Mutating a nanobody against the Thermodesulfobium UPF0102 protein TDSAC_0873

The starting design was a 119-residue nanobody that laid its CDR3 along a strand of TDSAC_0873 and rested its framework against a helix. Nothing here was measured: the structures were predicted, and every outcome was inferred from them.

Target sequence: MSNRDKGNIYESIACNYLIGNGYIVCDRNLSAGVGEIDILAKKDNILVLVEVKGKSSEKFGHPLEFITKNKLLRIKKAYNLLLSQGILPEHEIVRVDLIYFKANSEYVHIIGDDWIL

Starting nanobody: QVKLQESGGGLVQPGGSLRLSCASSVPVSTLYFMGWYRQAPGKQRELVAGILDSGRLIYADSVKGRFTISRDDAKNTVFLQMNSLTTEDTAVYYCNAQLKRGRIITVYWGQGTQVTVSS

Predicted structure:
């Protein structure tokens, strides 16, 4: 199974998880400028930019080490560009969440802080 | 760590019923979510039914009116009553539990139990 195939599977599992927890999945794999948003989801008036990461083994670092400041900046730049193009759903709040897949089919959803961008 | 033990799967004729059980190593009341997913061959795992920490029940559209999720807090167990089964319900059914601590939700799975609906 290729890394691209694993990434597609992780994103699908993440989407199903989000739907099961009351999110609306609006889009996937949005590229804008220098950034990419893996899953665009919405719950109430909160737009949630979801990063999906997977590891093949538990020897990788702690889940909180997965989103760098540079990656967050790229996500924010992508969000701002998409916002200026008028293609994002209505929202009052935006945040970045992570869904991190472990080697044993377990995964962790880390809810980010509410960010007013 | 949350450990999950499923039981109750099997072979049943169309129109029949089955009751799945999932025992949790922790009280169900401490979980953010507890419920069931299923996976048919060649398909992705999908939500079937769940109980949120608010007590709210969630059902997939395909099972509404036919399946009922419930809990027995004294036994740390969640049940899925499956009625009016069709061949489309054939799948491995997985117990799923989600534990929320602060902003981190950890997702746990059972080993799965096979449900086969065939004439």
């Amino acid at each position: 199974m290729s890394n691209r195939d694993k990434g597609n599977i992780y994103e699908s599992i993440a989407c199903n998880y989000l739907i099961g927890n009351g999110y609306i999945v609006c889009d996937r794999n949005l590229s804008a400028g220098v950034g990419e948003i893996d899953i665009l989801a919405k719950k109430d008036n909160i737009l949630v930019l979801v990063e999906v990461k997977g590891k093949s083994s538990e020897k990788f670092g702690h889940p909180l080490e997965f989103i760098t400041k540079n990656k967050l900046l790229r996500i924010k730049k992508a969000y701002n560009l998409l916002l200026s193009q008028g293609i994002l759903p209505e929202h009052e709040i935006v945040r970045v969440d992570l869904i991190y897949f472990k080697a044993n089919s377990e995964y962790v959803h880390i809810i980010g802080d509410d960010w007013i961008l | 760590q949350v450990k999950l033990q499923e039981s109750g799967g099997g072979l049943v004729q169309p129109g029949g019923s089955l009751r799945l059980s999932c025992a949790s190593s922790v009280p169900v009341s401490t979980l953010y979510f507890m419920g069931w997913y299923r996976q048919a061959p060649g398909k992705q795992r999908e939500l079937v039914a769940g109980i949120l920490d608010s007590g709210r029940l969630i059902y997939a559209d395909s099972v509404k009116g036919r399946f009922t999720i419930s809990r027995d807090d004294a036994k740390n167990t969640v049940f899925l009553q499956m009625n009016s089964l069709t061949t489309e319900d054939t799948a491995v059914y997985y117990c799923n539990a989600q534990l929320k601590r602060g902003r981190i939700i950890t997702v746990y799975w059972g080993q799965g139990t096979q449900v086969t609906v065939s004439s």

Numbering is sequential along each chain, with no antibody scheme. In CDR3, R103, I105 and V107 made backbone-to-backbone hydrogen bonds with target I111, H109 and Y107, respectively. R103 also formed a salt bridge with target D113, while binder Q98 lay against target Y17 and hydrogen-bonded to target N21. From the framework, Q44, R45 and L47 met the target helix at S12, N16 and G20, and binder W109 bonded to the backbone of target S105. All mutations below were in the binder.

1. R103N+T106L ranked far lower than the starting design. In CDR3, R103 had packed against target I111 and D113 and bonded to the backbone of target G112, whereas T106 had only grazed target Y107 and V108. The variant could not be placed reliably, so its contacts were unknown and neither mutation could be singled out.

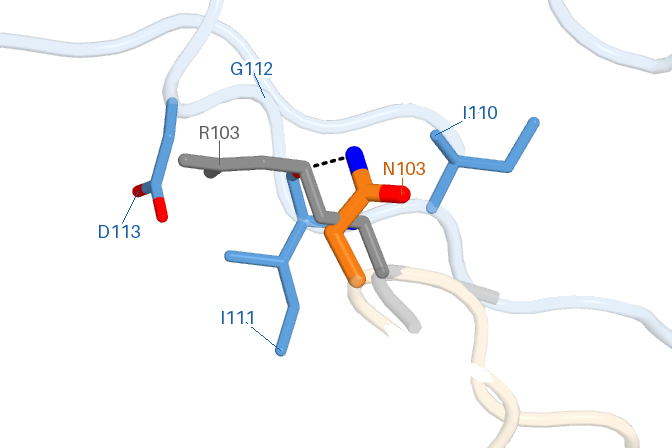
R103N beside target I110, I111, G112 and D113, with the old side chain gray, the new one orange and target residues blue. The close-ups each come from a single predicted structure, whose polar contacts are dashed; the text follows the consensus of the predictions, so the two can differ.

2. Y32H+R103W was expected to reduce affinity relative to the start. Y32, in CDR1, had made only glancing contact with target N21 and K43. Tryptophan replaced a flexible, positive side chain with a bulky, neutral one near target D113, but with no dependable pose, a poor fit there was only a possibility.

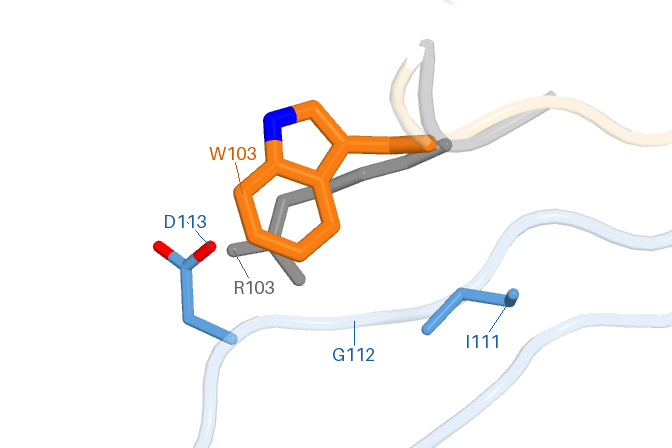
R103W near target I111, G112 and D113.

3. Q98P+I105F+T106P, all in CDR3, ranked far below the start. No trustworthy pose emerged. Proline could not reproduce the side-chain hydrogen bond from Q98 to target N21, and its constrained backbone generally suits strands poorly. The prolines may have distorted the pairing segment, or phenylalanine may have crowded target H109.

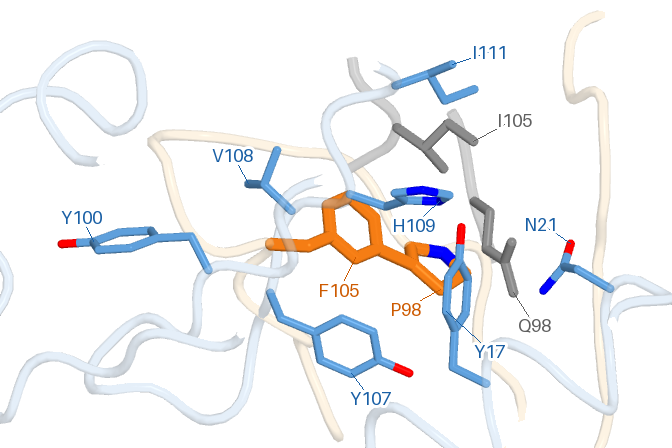
I105F and Q98P near target Y17, N21, H109 and I111, with the variant laid onto the earlier pose.

4. M34V+I104V+V107I ranked higher than the start and became the best design so far. In CDR3, I107 kept valine's backbone bond and its packing on target Y17 and Y107, and also reached target V108. Binder V104 settled against target I110, which isoleucine had merely brushed. Position 34, in CDR1, had no consistent contact before or after. Closer hydrophobic packing along the strand plausibly helped, though the mutations were not tested separately.

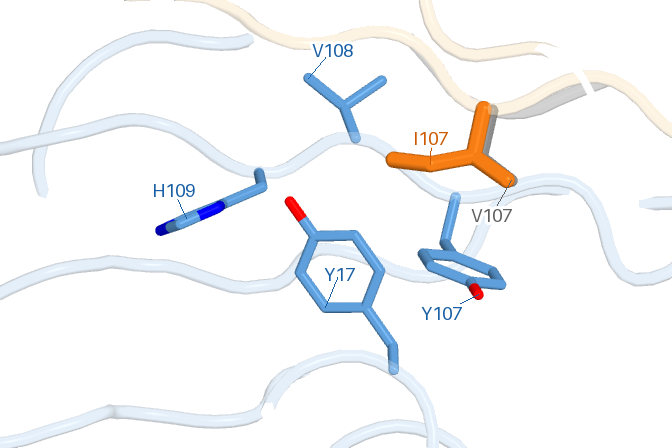
V107I among target Y17, Y107, V108 and H109.

5. With R103I+I107T, the design ranked lower than the best design so far. The nanobody adopted a different pose, in which I103 had left target I111 and D113 and only skimmed target Y107, V108 and H109. Binder T107 packed against target I13 and Y107 and bonded to the backbone of target S105. These new contacts apparently did not make up for the original strand pairing.

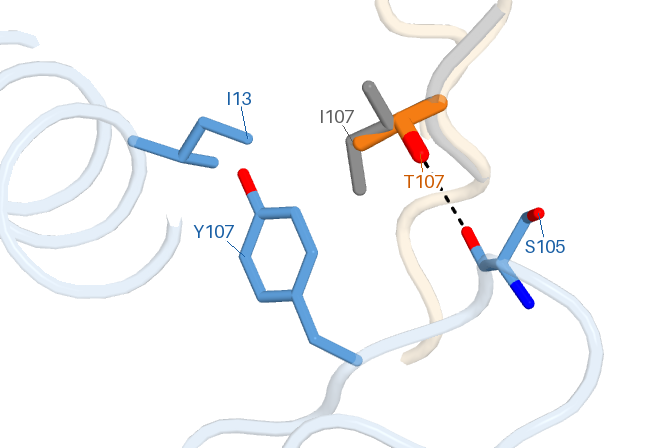
I107T with target I13, S105 and Y107, the old binder laid onto the new pose.

6. T106N left the ranking essentially unchanged and was not kept. Threonine had lightly touched target Y107 and V108, and asparagine did likewise while also brushing target K102. This loosely engaged CDR3 position seemed to accept either small polar side chain.

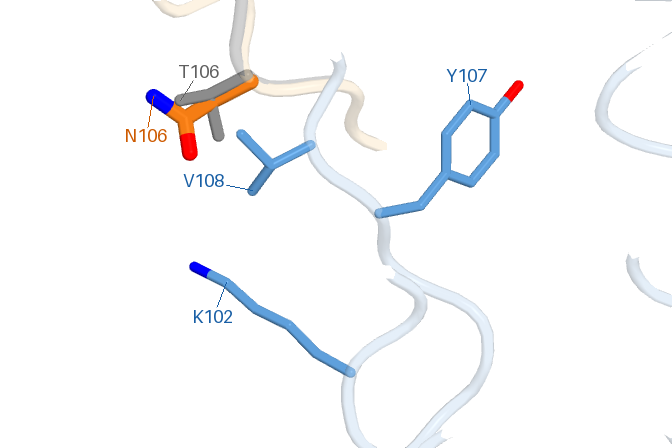
T106N beside target K102, Y107 and V108.

7. F33A+I58N was expected to enhance affinity greatly, and both mutations were carried forward. In CDR2, I58 had scarcely reached target G20, whereas N58 hydrogen-bonded to the backbone of target I19 and G20. The end of a helix often exposes carbonyls that an amide side chain can satisfy. In CDR1, A33 kept only a faint contact with target N21, against which binder L52 now packed. Removing the ring may have let CDR2 approach, but the share owed to each mutation was unresolved.

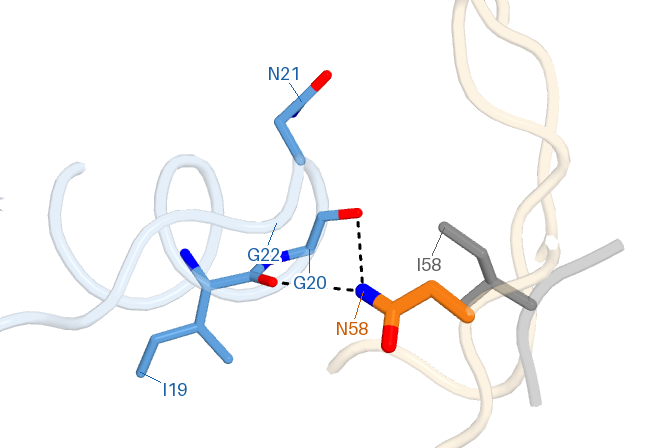
I58N near target I19, G20, N21 and G22.

8. R56K ranked about level with the new best design so far and was set aside. The CDR2 arginine had sat near the like charge of target K43, while lysine made no lasting contact. The swap preserved the positive charge, and any repulsion it relieved was probably minor.

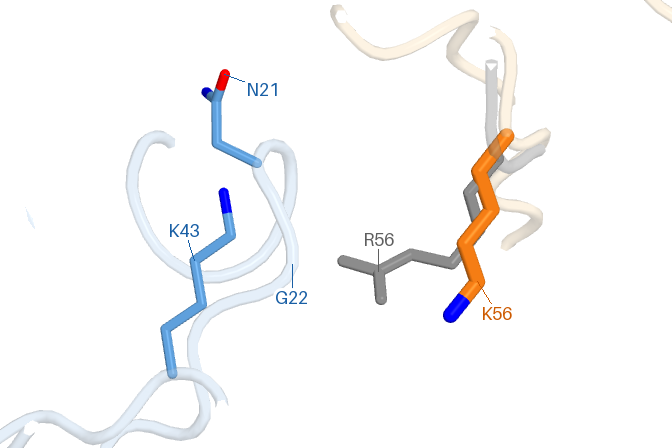
R56K with target N21, G22 and K43.

9. For I107F, a large reduction in affinity was expected. Isoleucine had fitted against target Y17, Y107 and V108, but the phenylalanine variant had no reliable placement. Since both residues are hydrophobic, the ring's size and shape were the likelier problem, despite its aromatic neighbours.

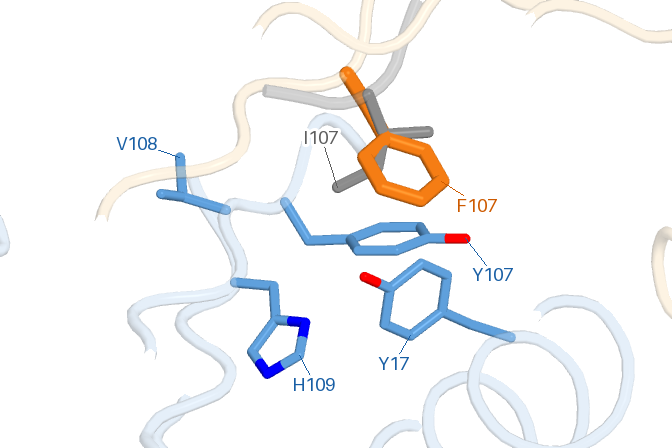
I107F among target Y17, Y107, V108 and H109.

10. N58H+R103Y+I107P ranked much lower. Binder H58 rested on target I19 without asparagine's hydrogen bonds. Binder Y103 retained the backbone pairing with target I111 but lost the contacts with target G112 and D113, and P107 packed against target Y107 alone. Contacts thinned along both helix and strand, so the damage may have been cumulative.

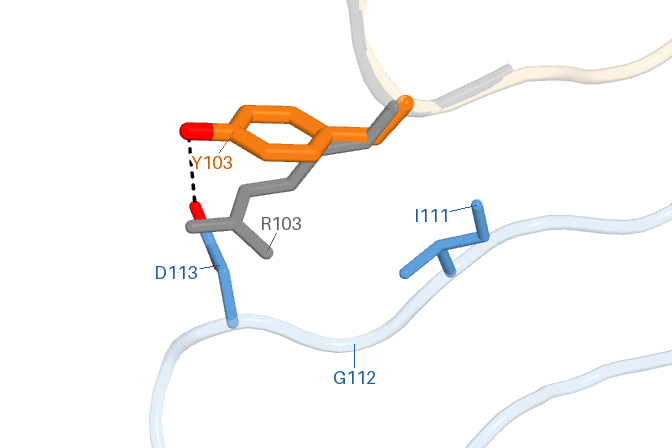
R103Y beside target I111, G112 and D113.

11. R101V ranked higher and was added to the best design so far. Neither arginine nor valine at this CDR3 position touched the target consistently, so the contacts did not explain the gain. An effect on the loop's own shape or charge was conceivable.

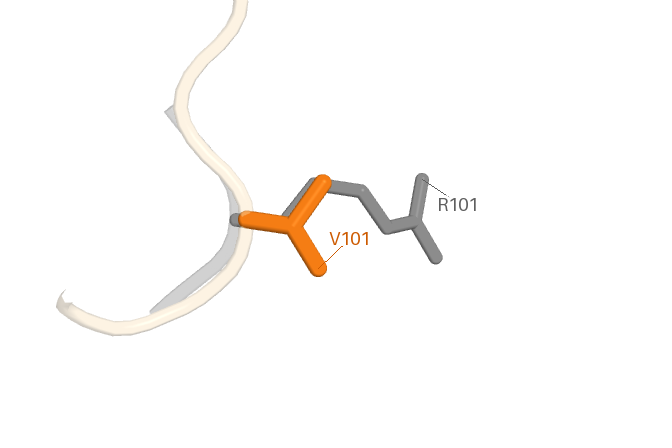
R101V, with no target residue close enough to be drawn.

12. I105Y was expected to reduce affinity sharply. I105 had sat in the middle of the paired segment, bonding to the backbone of target H109 and packing against target H109 and I111. With tyrosine, the pose became uncertain. A large ring may not have fitted there, which would agree with trial 3, although prolines had accompanied that phenylalanine.

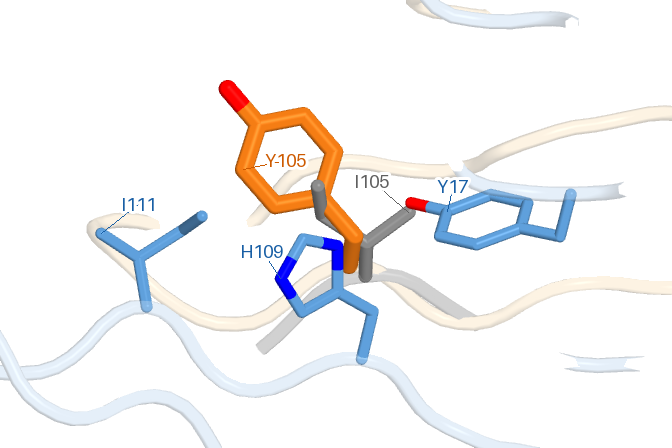
I105Y near target Y17, H109 and I111.

13. Q98E+V104T ranked below the best design so far. Binder E98 still hydrogen-bonded to target N21 but brought a negative charge to the interface. Threonine resembles valine with a hydroxyl in place of a methyl, and the packing on target I110 faded to a light touch. Either the cost of desolvating a charge or the weaker hydrophobic contact could have been responsible.

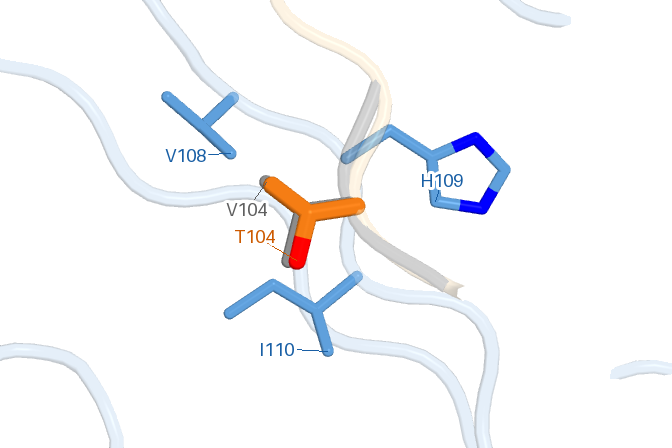
V104T beside target V108, H109 and I110.

14. R103S+I107Q made no appreciable difference to the ranking and was not adopted. Binder S103 lost the salt bridge to target D113 yet kept its backbone bond and packing with target I111. Binder Q107 still lay against target Y17 and Y107, while V104 picked up the contact with target V108. The salt bridge was therefore dispensable in this combination, perhaps because the pairing survived and the packing was redistributed.

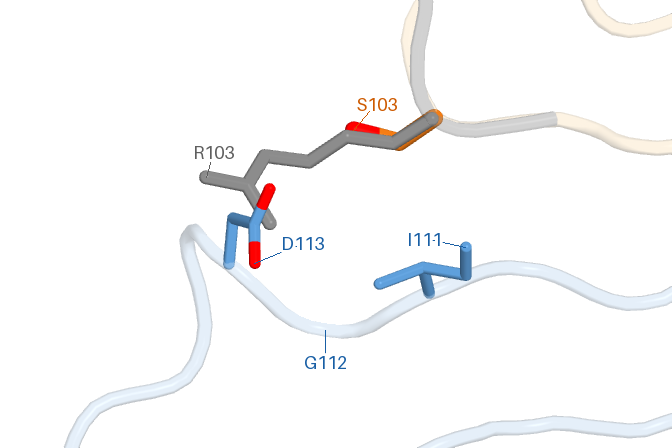
R103S with target I111, G112 and D113.

15. L52F, in CDR2, was expected to reduce affinity. Phenylalanine packed against target N21 as leucine had, but contacts shifted elsewhere. Target Y107 gained a backbone bond from binder I107 and packing from W109, while binder L47, I105 and T106 lost their packing on target G20, I111 and V108, respectively. The larger ring may have nudged the nanobody into a poorer overall fit.

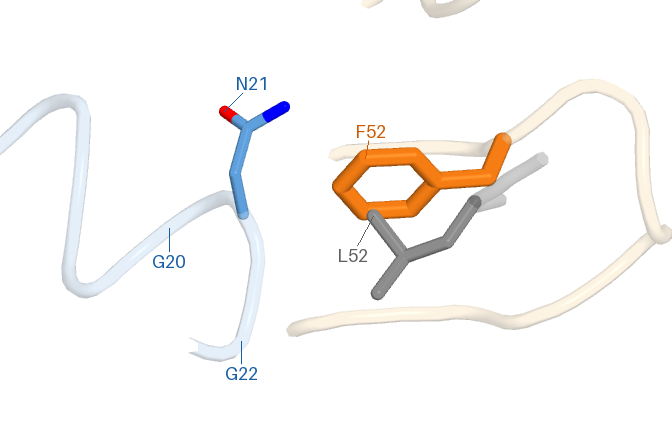
L52F near target G20, N21 and G22.

16. I105L+T106V ranked far lower. Leucine preserved the backbone bond to target H109 and the packing on target H109 and I111, while valine only grazed target V108, where threonine had by now been packing. That modest change did not readily explain so large a drop. Leucine lacks isoleucine's strand-favoring beta branch, which might have mattered, but it was not tested alone.

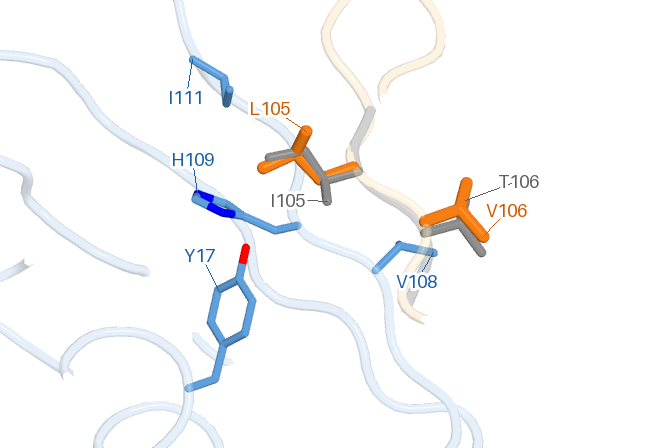
I105L and T106V with target Y17, V108, H109 and I111.

17. Q98Y was expected to reduce affinity substantially. Tyrosine maintained a hydrogen bond to target N21 and added packing on target Y17 and N21, but framework W109 stopped packing against target S105. Accommodating the ring may have disturbed the fit elsewhere, and the extra local contact was no guide to the outcome.

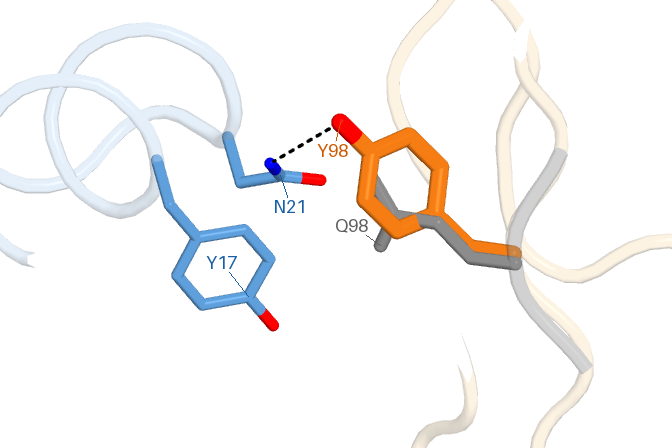
Q98Y beside target Y17 and N21.

18. R103Q+I107V ranked lower. Binder Q103 held on to target I111 but lost target G112 and D113. Binder V107 made a backbone bond to target Y107 but no longer reached target V108, and W109 lost its packing on target S105. Unlike in trial 14, V104 did not take over the contact with target V108, which may partly explain the different result.

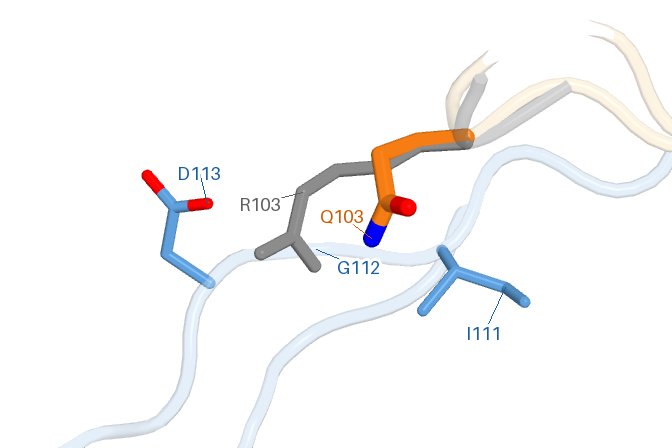
R103Q near target I111, G112 and D113.

The best design overall came from trial 11 and carried F33A+M34V+I58N+R101V+I104V+V107I. It ranked far higher than the start, and its interface was predicted with confidence.

Final nanobody: QVKLQESGGGLVQPGGSLRLSCASSVPVSTLYAVGWYRQAPGKQRELVAGILDSGRLNYADSVKGRFTISRDDAKNTVFLQMNSLTTEDTAVYYCNAQLKVGRVITIYWGQGTQVTVSS

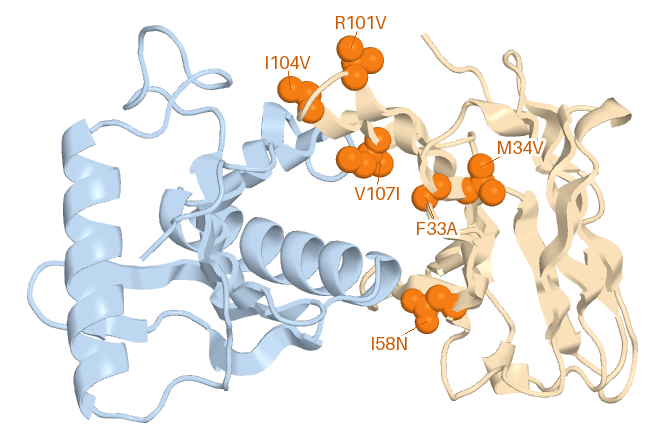
The whole final complex, with the target pale blue, the binder pale orange and side chains that differ from the start as orange spheres.

Taken together, the predictions favored a CDR3 running along target Y107 to I111, with binder positions 103 and 105 pairing through their backbones. Compact, branched hydrophobic side chains suited this stretch: valine at 104 against target I110, isoleucine at 105 against target H109 and I111, and isoleucine at 107 against target Y17, Y107 and V108. Binder position 106 accepted threonine or asparagine. Arginine at 103 complemented target D113, although serine there ranked similarly when combined with glutamine at 107. Valine was preferred to arginine at 101, for reasons the contacts did not reveal.

On the helix, the predictions favored neutral amides, with binder N58 reaching the backbone of target I19 and G20 and binder Q98 reaching target N21. The gain with N58 came alongside a small residue at 33. Binder L47 and L52 supplied packing, and Q44 and R45 bonded to target N16. The clearest things to avoid were aromatic replacements at binder positions 52, 98, 105 and 107, each of which ranked lower on its own. Prolines in CDR3, I105L+T106V and Q98E+V104T were also disfavored, though that evidence came only from combined mutations.